# A nanobody against a Methanobacteriaceae DUF2283 protein

The binder covered a surface of β-strands and adjoining loops on a DUF2283 domain-containing protein from Methanobacteriaceae, where hydrophobic side chains lay among charged ones.

Target sequence: MVQLIKRYEDDIDLLYLKVDKDYQIVRTIDAGDVILDFDKDNKLVAVELLQASKILNISSDILKEDFDVKVKVRSERSDVIADASFSFIIDGKDVARHVHAKTTVPDISISNQNLKLIEKT

Starting nanobody: QVQLVESGGGLVQAGGSLRLSCTASGRTDNIHWAAWFRQAPGKEREFLATVRLVVGLKYYMDSVKGRFTISRDKGKNTVYLQMDSLKPEDTAVYYCTAFDREFLKFKYWGQGTQVTVSS

The two are predicted to dock like this:
């Protein structure tokens, strides 16, 4: 499972997740609630959520803290499908959120990929 | 390594319009978002609008939504802010800025252009 790192820009409510390696982006896909960046081998290298607090229904103060996320991306026929599962700890309790995004991209082939961000409070 | 230059500010009557430009030079291949902020005297910097370069996704703060439009000219390395229905409270120095994906922040800032809206 590939390791992610995160940055939250609260001024614009942008959550940026990227792989912790050097990469070069050759394709960017707007899948609705998420933007997906891929390298030349169709490996997911970044996930960007604009309006992240609204999409996740989680305050920006929580998004500035540590949380876990798992990202799965694949293609089915001409669809690119992304699933992001978020785990927050709020007042000592686990809170889960899920983002499902799908968009049509002709002639794309993306194998199943799993990426994770694990942070501890 | 990236320079941003704003232009197009000036004095305008309330209800009027201005178009600001922000031209980038240097190595722009890591620049993923462009944004406009403003700062009135004695106040904190305020985010206004952003655009994801390449895909063109745009977002506006509620205070300017419907009045301001962010756009880009890919061939000229230029981002614009069209400001319509201007109000005296829009008076500020307007800054363009660029988000660098390697540093994960708005690393590059222009020097600003003054917009003054008279009543």

All structures and binding outcomes here were computed, not measured. Each mutant was made from and compared with the reference, the best design up to that point. Numbering runs sequentially along each chain, without an antibody scheme.

## The strand face and the three CDRs

With histidine in place of Arg52 in CDR2, predicted association improved greatly, and this mutant became the reference. Arginine had formed salt bridges with the target's Asp37 and Glu48. Histidine gave these up for a hydrogen bond to Glu48 and still lay against Ile35. The binder's Val54 and Val55 gained contacts with the target's Thr28 and Asp30, suggesting that a compact ring let the loop settle better.

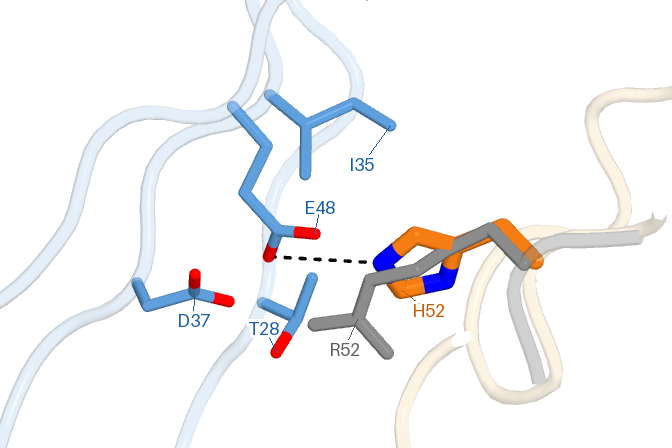
Histidine in place of Arg52 near target Thr28, Ile35, Asp37 and Glu48, with the old side chain gray, the new one orange and the target's residues blue. These views use one predicted model apiece and draw its polar contacts as dashes; the text counts only contacts that most of the models share.

With lysine in place of Arg101 in CDR3, the modelled binder held the target about as firmly, and the reference stayed. Lysine kept the target's Tyr16 and Ile25 but lost Tyr23, a contact that apparently mattered little.

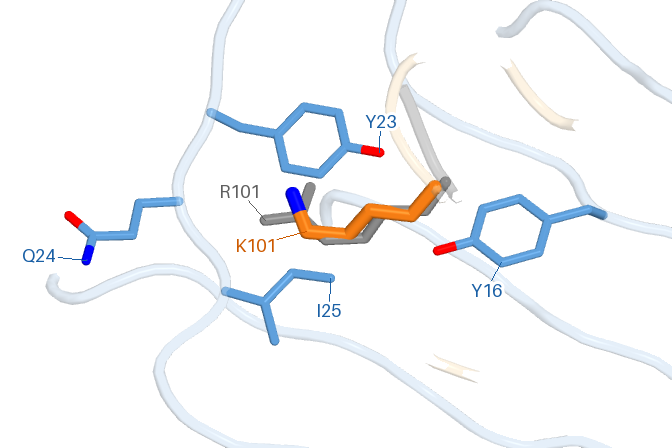
Lysine in place of Arg101, with target Tyr16, Tyr23, Gln24 and Ile25.

For valine in place of Trp33 (CDR1) plus glutamine in place of Tyr59 (CDR2), estimated affinity was lower than the reference's. Tryptophan had covered the target's Leu14, Ile35 and Leu50 and hydrogen-bonded to Glu48, whereas valine only grazed the surface. Glutamine exchanged packing on the target's Leu50 and Gln51 for a hydrogen bond to the Ile12 backbone. Lost hydrophobic cover may have mattered, but the two effects could not be separated.

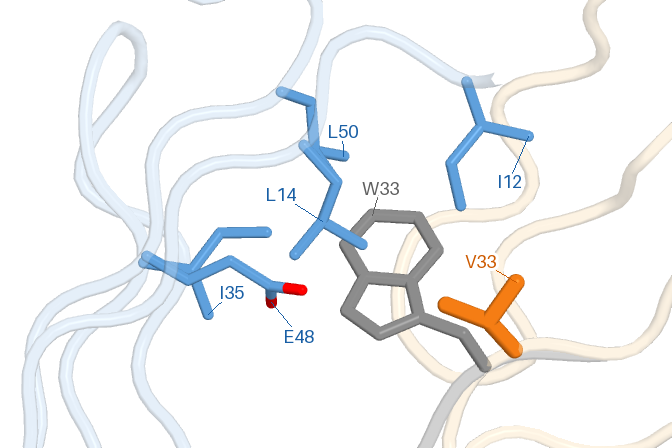
Valine in place of Trp33, with target Ile12, Leu14, Ile35, Glu48 and Leu50.

The predicted outcome of lysine in place of His52 with isoleucine in place of Phe99 (CDR3) was a large loss of binding. Lysine restored the salt bridges to the target's Asp37 and Glu48 but left Ile35 for Thr28. Phenylalanine had spanned the target's Glu9, Leu14 and Tyr16, while isoleucine rested on Ile12. Either replacement could have been responsible, and the salt bridges did not rescue the pair.

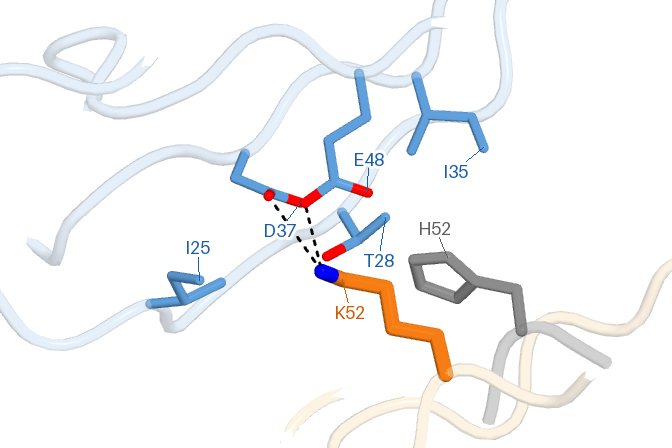
Lysine in place of His52, with target Ile25, Thr28, Ile35, Asp37 and Glu48.

Computationally, the binder with asparagine in place of Trp33 and histidine in place of Arg101 bound far less favorably than the reference. Histidine kept arginine's contacts and added a hydrogen bond to the target's Tyr16. Asparagine scarcely reached the target's Leu14, Glu48 and Leu50. A small polar group on this largely hydrophobic patch was a plausible cause, though it was not tested alone.

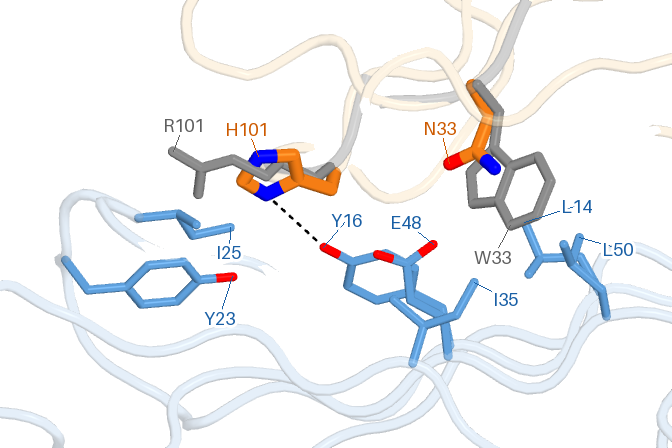
Asparagine in place of Trp33 and histidine in place of Arg101, with target Leu14, Tyr16, Tyr23, Ile25, Ile35, Glu48 and Leu50.

Taken alone, tyrosine in place of Val55 in CDR2 was expected to make binding much less tight. Valine had nestled against the target's Thr28, Asp30 and Ile35. The mutant could not be placed reliably on the target, so crowding by the larger ring remained a guess.

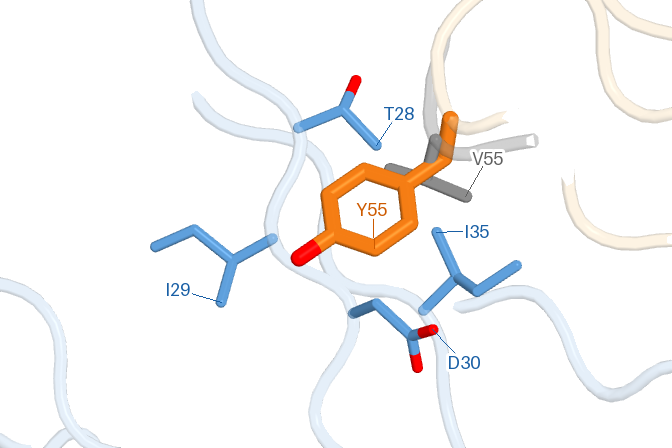
Tyrosine in place of Val55, with target Thr28, Ile29, Asp30 and Ile35.

With valine in place of Trp33 and leucine in place of Phe106 (CDR3), predicted association improved, and both replacements entered the reference. Valine again gave up tryptophan's broad contacts. Leucine kept phenylalanine's packing on the target's Glu9 and Ile12 and added a backbone hydrogen bond to Glu9. Neither could be credited alone, but tryptophan was evidently dispensable in this combination.

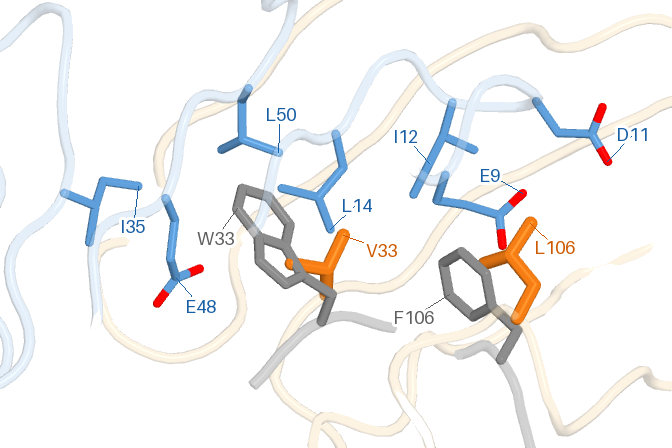
Valine in place of Trp33 and leucine in place of Phe106, with target Glu9, Asp11, Ile12, Leu14, Ile35, Glu48 and Leu50.

## The Glu48 patch and the Arg7 strand

With asparagine in place of His52, the modelled binder held the target far less firmly. Asparagine preserved the hydrogen bond to the target's Glu48 and the contact with Ile35, losing only Leu50. This suggested that the hydrogen bond was insufficient without the ring's packing.

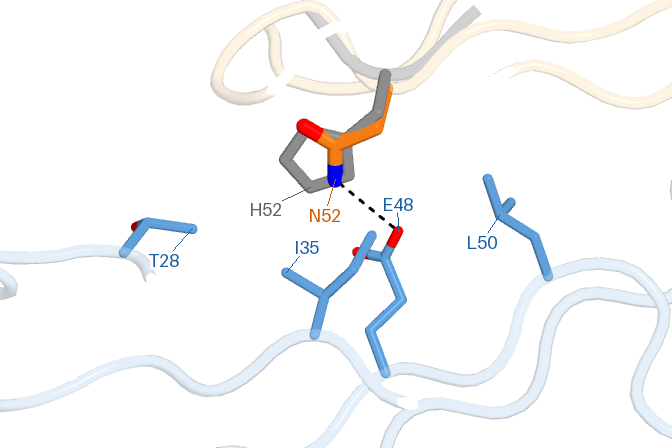
Asparagine in place of His52, with target Thr28, Ile35, Glu48 and Leu50.

With lysine in place of Leu104 in CDR3, estimated affinity fell below the reference's. Leucine had lain against the target's Arg7, Tyr16 and Lys18, while lysine merely brushed Arg7. The binder's Leu106 also lost its hydrogen bond to the target's Glu9. Arginine and lysine have nonpolar stems, which probably suited leucine here.

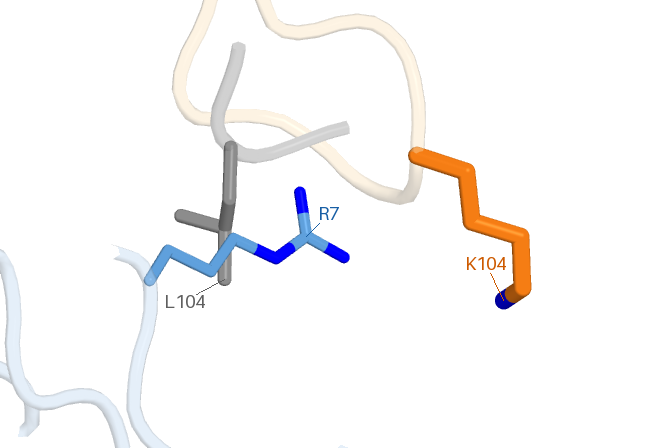
Lysine in place of Leu104 near target Arg7, with the old binder laid onto the new pose.

The computed outcome of lysine in place of Val54 in CDR2 was a loss of binding. Both side chains touched the target's Thr28, so the local contacts did not explain it. Farther away, the binder's Phe99 slipped from the target's Leu14 to Ile12, and its Leu106 left Glu9.

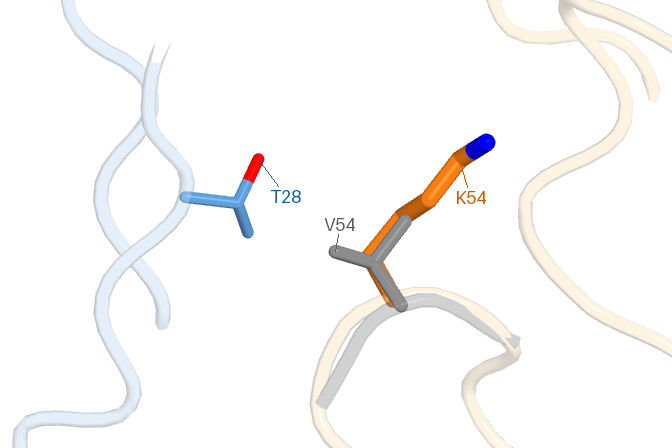
Lysine in place of Val54, beside target Thr28.

Computationally, the mutant with tyrosine in place of Leu104 and isoleucine in place of Leu106 bound less favorably than the reference. Tyrosine kept the target's Arg7 and Lys18 but lost Tyr16, and isoleucine had no lasting contact where leucine had met Glu9 and Ile12. New salt bridges from the binder's Lys107 to the target's Glu9 and Asp11 apparently failed to offset the lost packing.

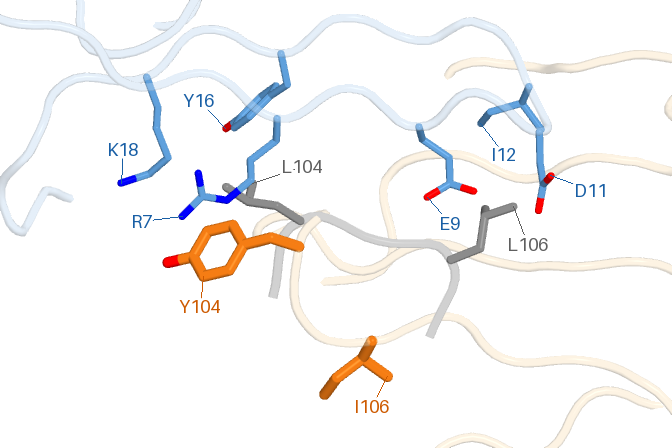
Tyrosine in place of Leu104 and isoleucine in place of Leu106, with target Arg7, Glu9, Asp11, Ile12, Tyr16 and Lys18.

## Around Tyr16 and Gln51

Taken alone, histidine in place of Arg101 was expected to tighten binding, and this mutant became the reference. Arginine had touched the target's Tyr16 and Ile25. Histidine both packed against Tyr16 and hydrogen-bonded to it, while the binder's His32 gained the target's Ile25 and Glu48. That ring-to-ring contact may have supplied the gain, which cast further suspicion on Asn33 in the earlier double mutant.

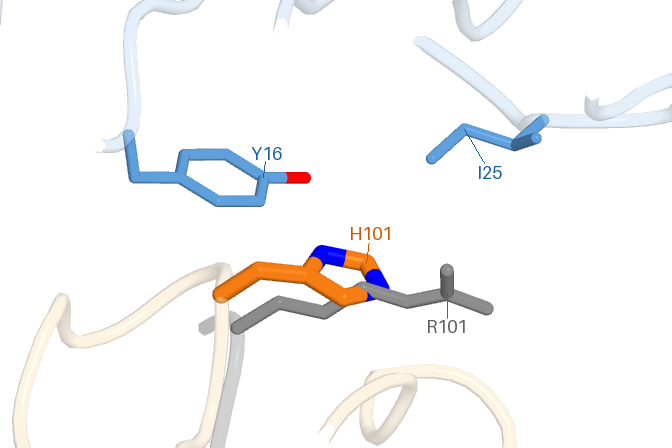
Histidine in place of Arg101, with target Tyr16 and Ile25.

With glutamate in place of Leu104, predicted association deteriorated. Glutamate might have paired with the target's Arg7 or Lys18, but it made only glancing contact with Arg7. Leucine's packing on those residues and Tyr16 was lost, as was its backbone hydrogen bond to Arg7. Since both charges had fared poorly, hydrophobic fit seemed to matter more here.

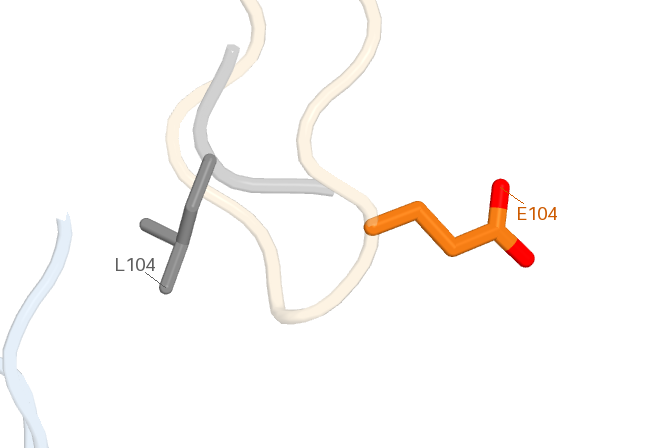
Glutamate in place of Leu104, with the old binder laid onto the new pose and no target residue near enough to draw.

With serine in place of Tyr59, the modelled binder held the target about as firmly, leaving the reference unchanged. Serine touched the target's Gln51 as tyrosine had, so the aromatic ring seemed to contribute little.

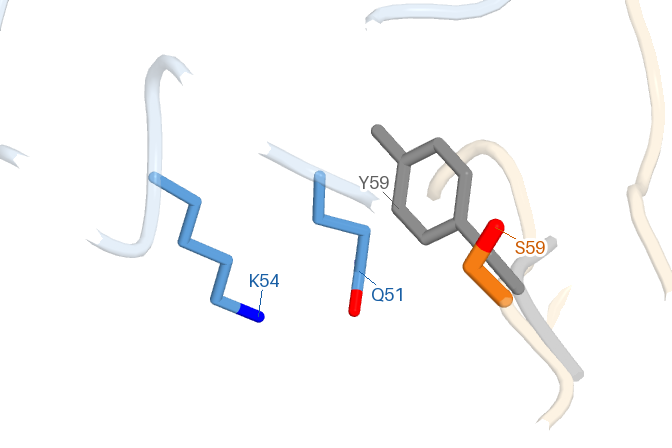
Serine in place of Tyr59, with target Gln51 and Lys54.

With histidine in place of Tyr59, estimated affinity was close to the reference's, and tyrosine was retained. Histidine added packing on the target's Leu50 and a hydrogen bond to Gln51. At this edge of the interface, such a bond may only have replaced one with water.

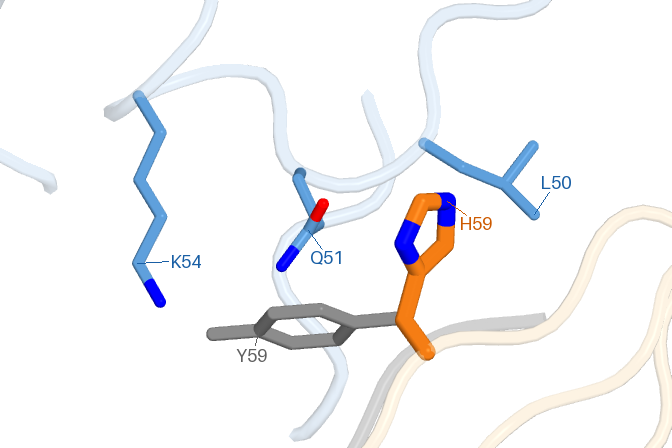
Histidine in place of Tyr59, with target Leu50, Gln51 and Lys54.

## The Ile12 loop and neighboring strands

The predicted outcome of proline in place of Leu106 was a loss of binding. Proline did not sustain leucine's contacts with the target's Glu9 and Ile12, and the binder's Phe99 came away from the target's Arg7 and Leu14. Proline's short reach and constrained backbone may have unsettled CDR3.

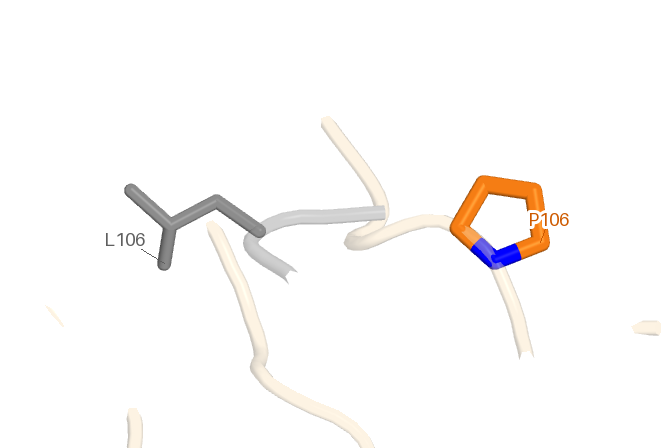
Proline in place of Leu106, with the old binder laid onto the new pose and no target residue near enough to draw.

Computationally, the binder with leucine in place of His32 in CDR1 bound less favorably than the reference. Histidine had hydrogen-bonded to the target's Glu48 and touched Ile25 and Thr28. Leucine lay against Tyr16 and Glu48, probably covering the carboxylate without offering it a polar partner.

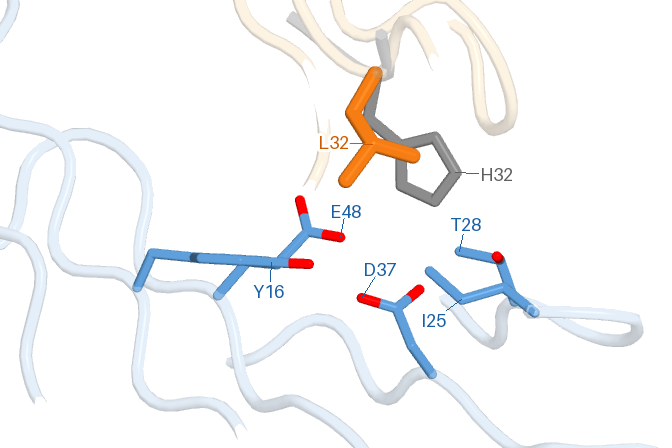
Leucine in place of His32, with target Tyr16, Ile25, Thr28, Asp37 and Glu48.

Taken alone, tryptophan in place of His52 was expected to loosen binding greatly. Like histidine, it hydrogen-bonded to the target's Glu48 and met Ile35 and Leu50. However, the binder shifted, its Val33 leaving the target's Leu14 and its Val54 leaving Thr28. The double ring was probably too large.

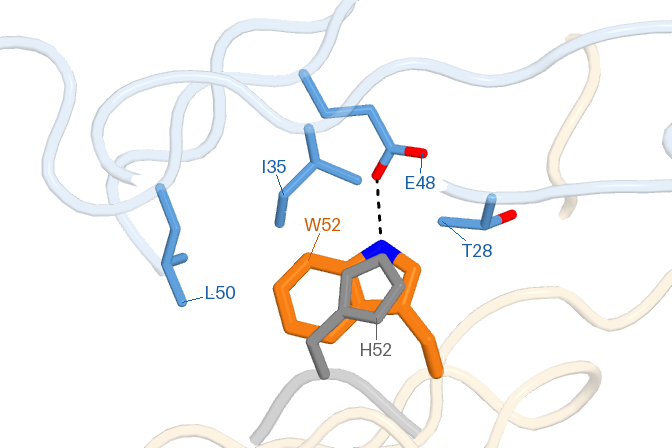
Tryptophan in place of His52, with target Thr28, Ile35, Glu48 and Leu50.

With tyrosine in place of Thr50 in CDR2, predicted association deteriorated. Threonine had only skimmed the target's Ile12 and Leu50, whereas tyrosine packed on both and hydrogen-bonded to Gln51. Meanwhile the binder's His32 lost packing on the target's Ile25 and Glu48, and its Val55 lost Ile35. The added bulk may have pried these contacts apart.

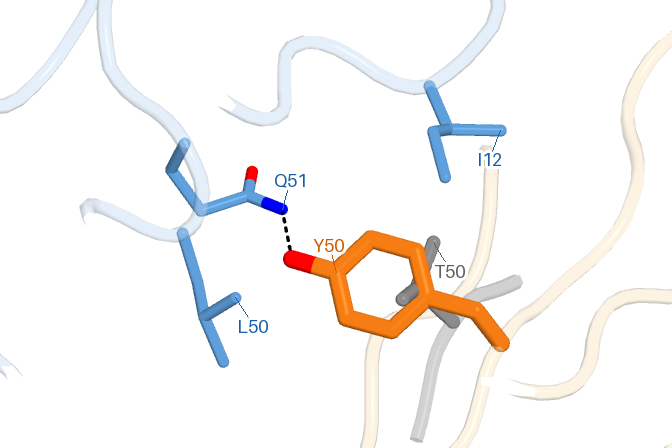
Tyrosine in place of Thr50, with target Ile12, Leu50 and Gln51.

## The whole interface

The best design carried valine in place of Trp33, histidine in place of Arg52, histidine in place of Arg101 and leucine in place of Phe106. It had a confidently modelled interface and was predicted to bind far better than the starting nanobody.

Final sequence: QVQLVESGGGLVQAGGSLRLSCTASGRTDNIHVAAWFRQAPGKEREFLATVHLVVGLKYYMDSVKGRFTISRDKGKNTVYLQMDSLKPEDTAVYYCTAFDHEFLKLKYWGQGTQVTVSS

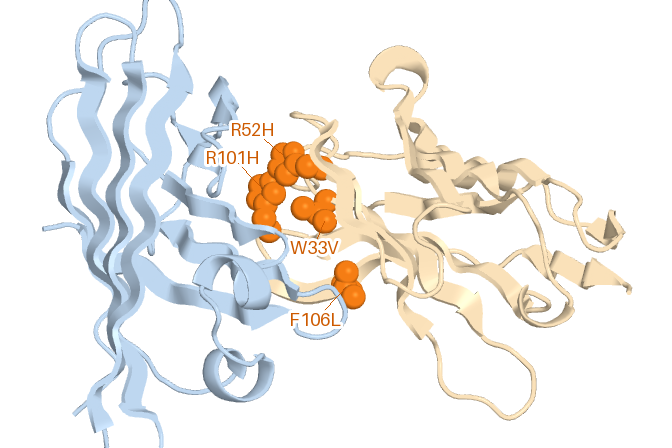
The final complex, with the target pale blue, the binder pale orange and side chains that differ from the start as orange spheres.

The predictions favored compact rings that could both pack and hydrogen-bond. The binder's His52 was the clearest case, fitting the target's Ile35, Glu48 and Leu50 where smaller, larger and positively charged alternatives fared worse. The binder's His32 also served the target's Glu48, and its His101 served Tyr16.

Around these, the predictions favored hydrophobic side chains of modest size: the binder's Leu104 on the target's Arg7, Tyr16 and Lys18, Leu106 on Glu9 and Ile12, and Val54 and Val55 along Thr28, Asp30 and Ile35. The binder's Phe99 and Val33 covered the target's Leu14, and its framework Phe37 and Phe47 covered Asp11 and Ile12, though none of these was varied alone. Binder position 59 tolerated serine and histidine.

The predictions disfavored bulk at binder positions 50, 52 and 55, lysine at 54, either charge at 104, leucine at 32 and proline at 106. Despite the target's many acidic residues, they favored close packing over added salt bridges.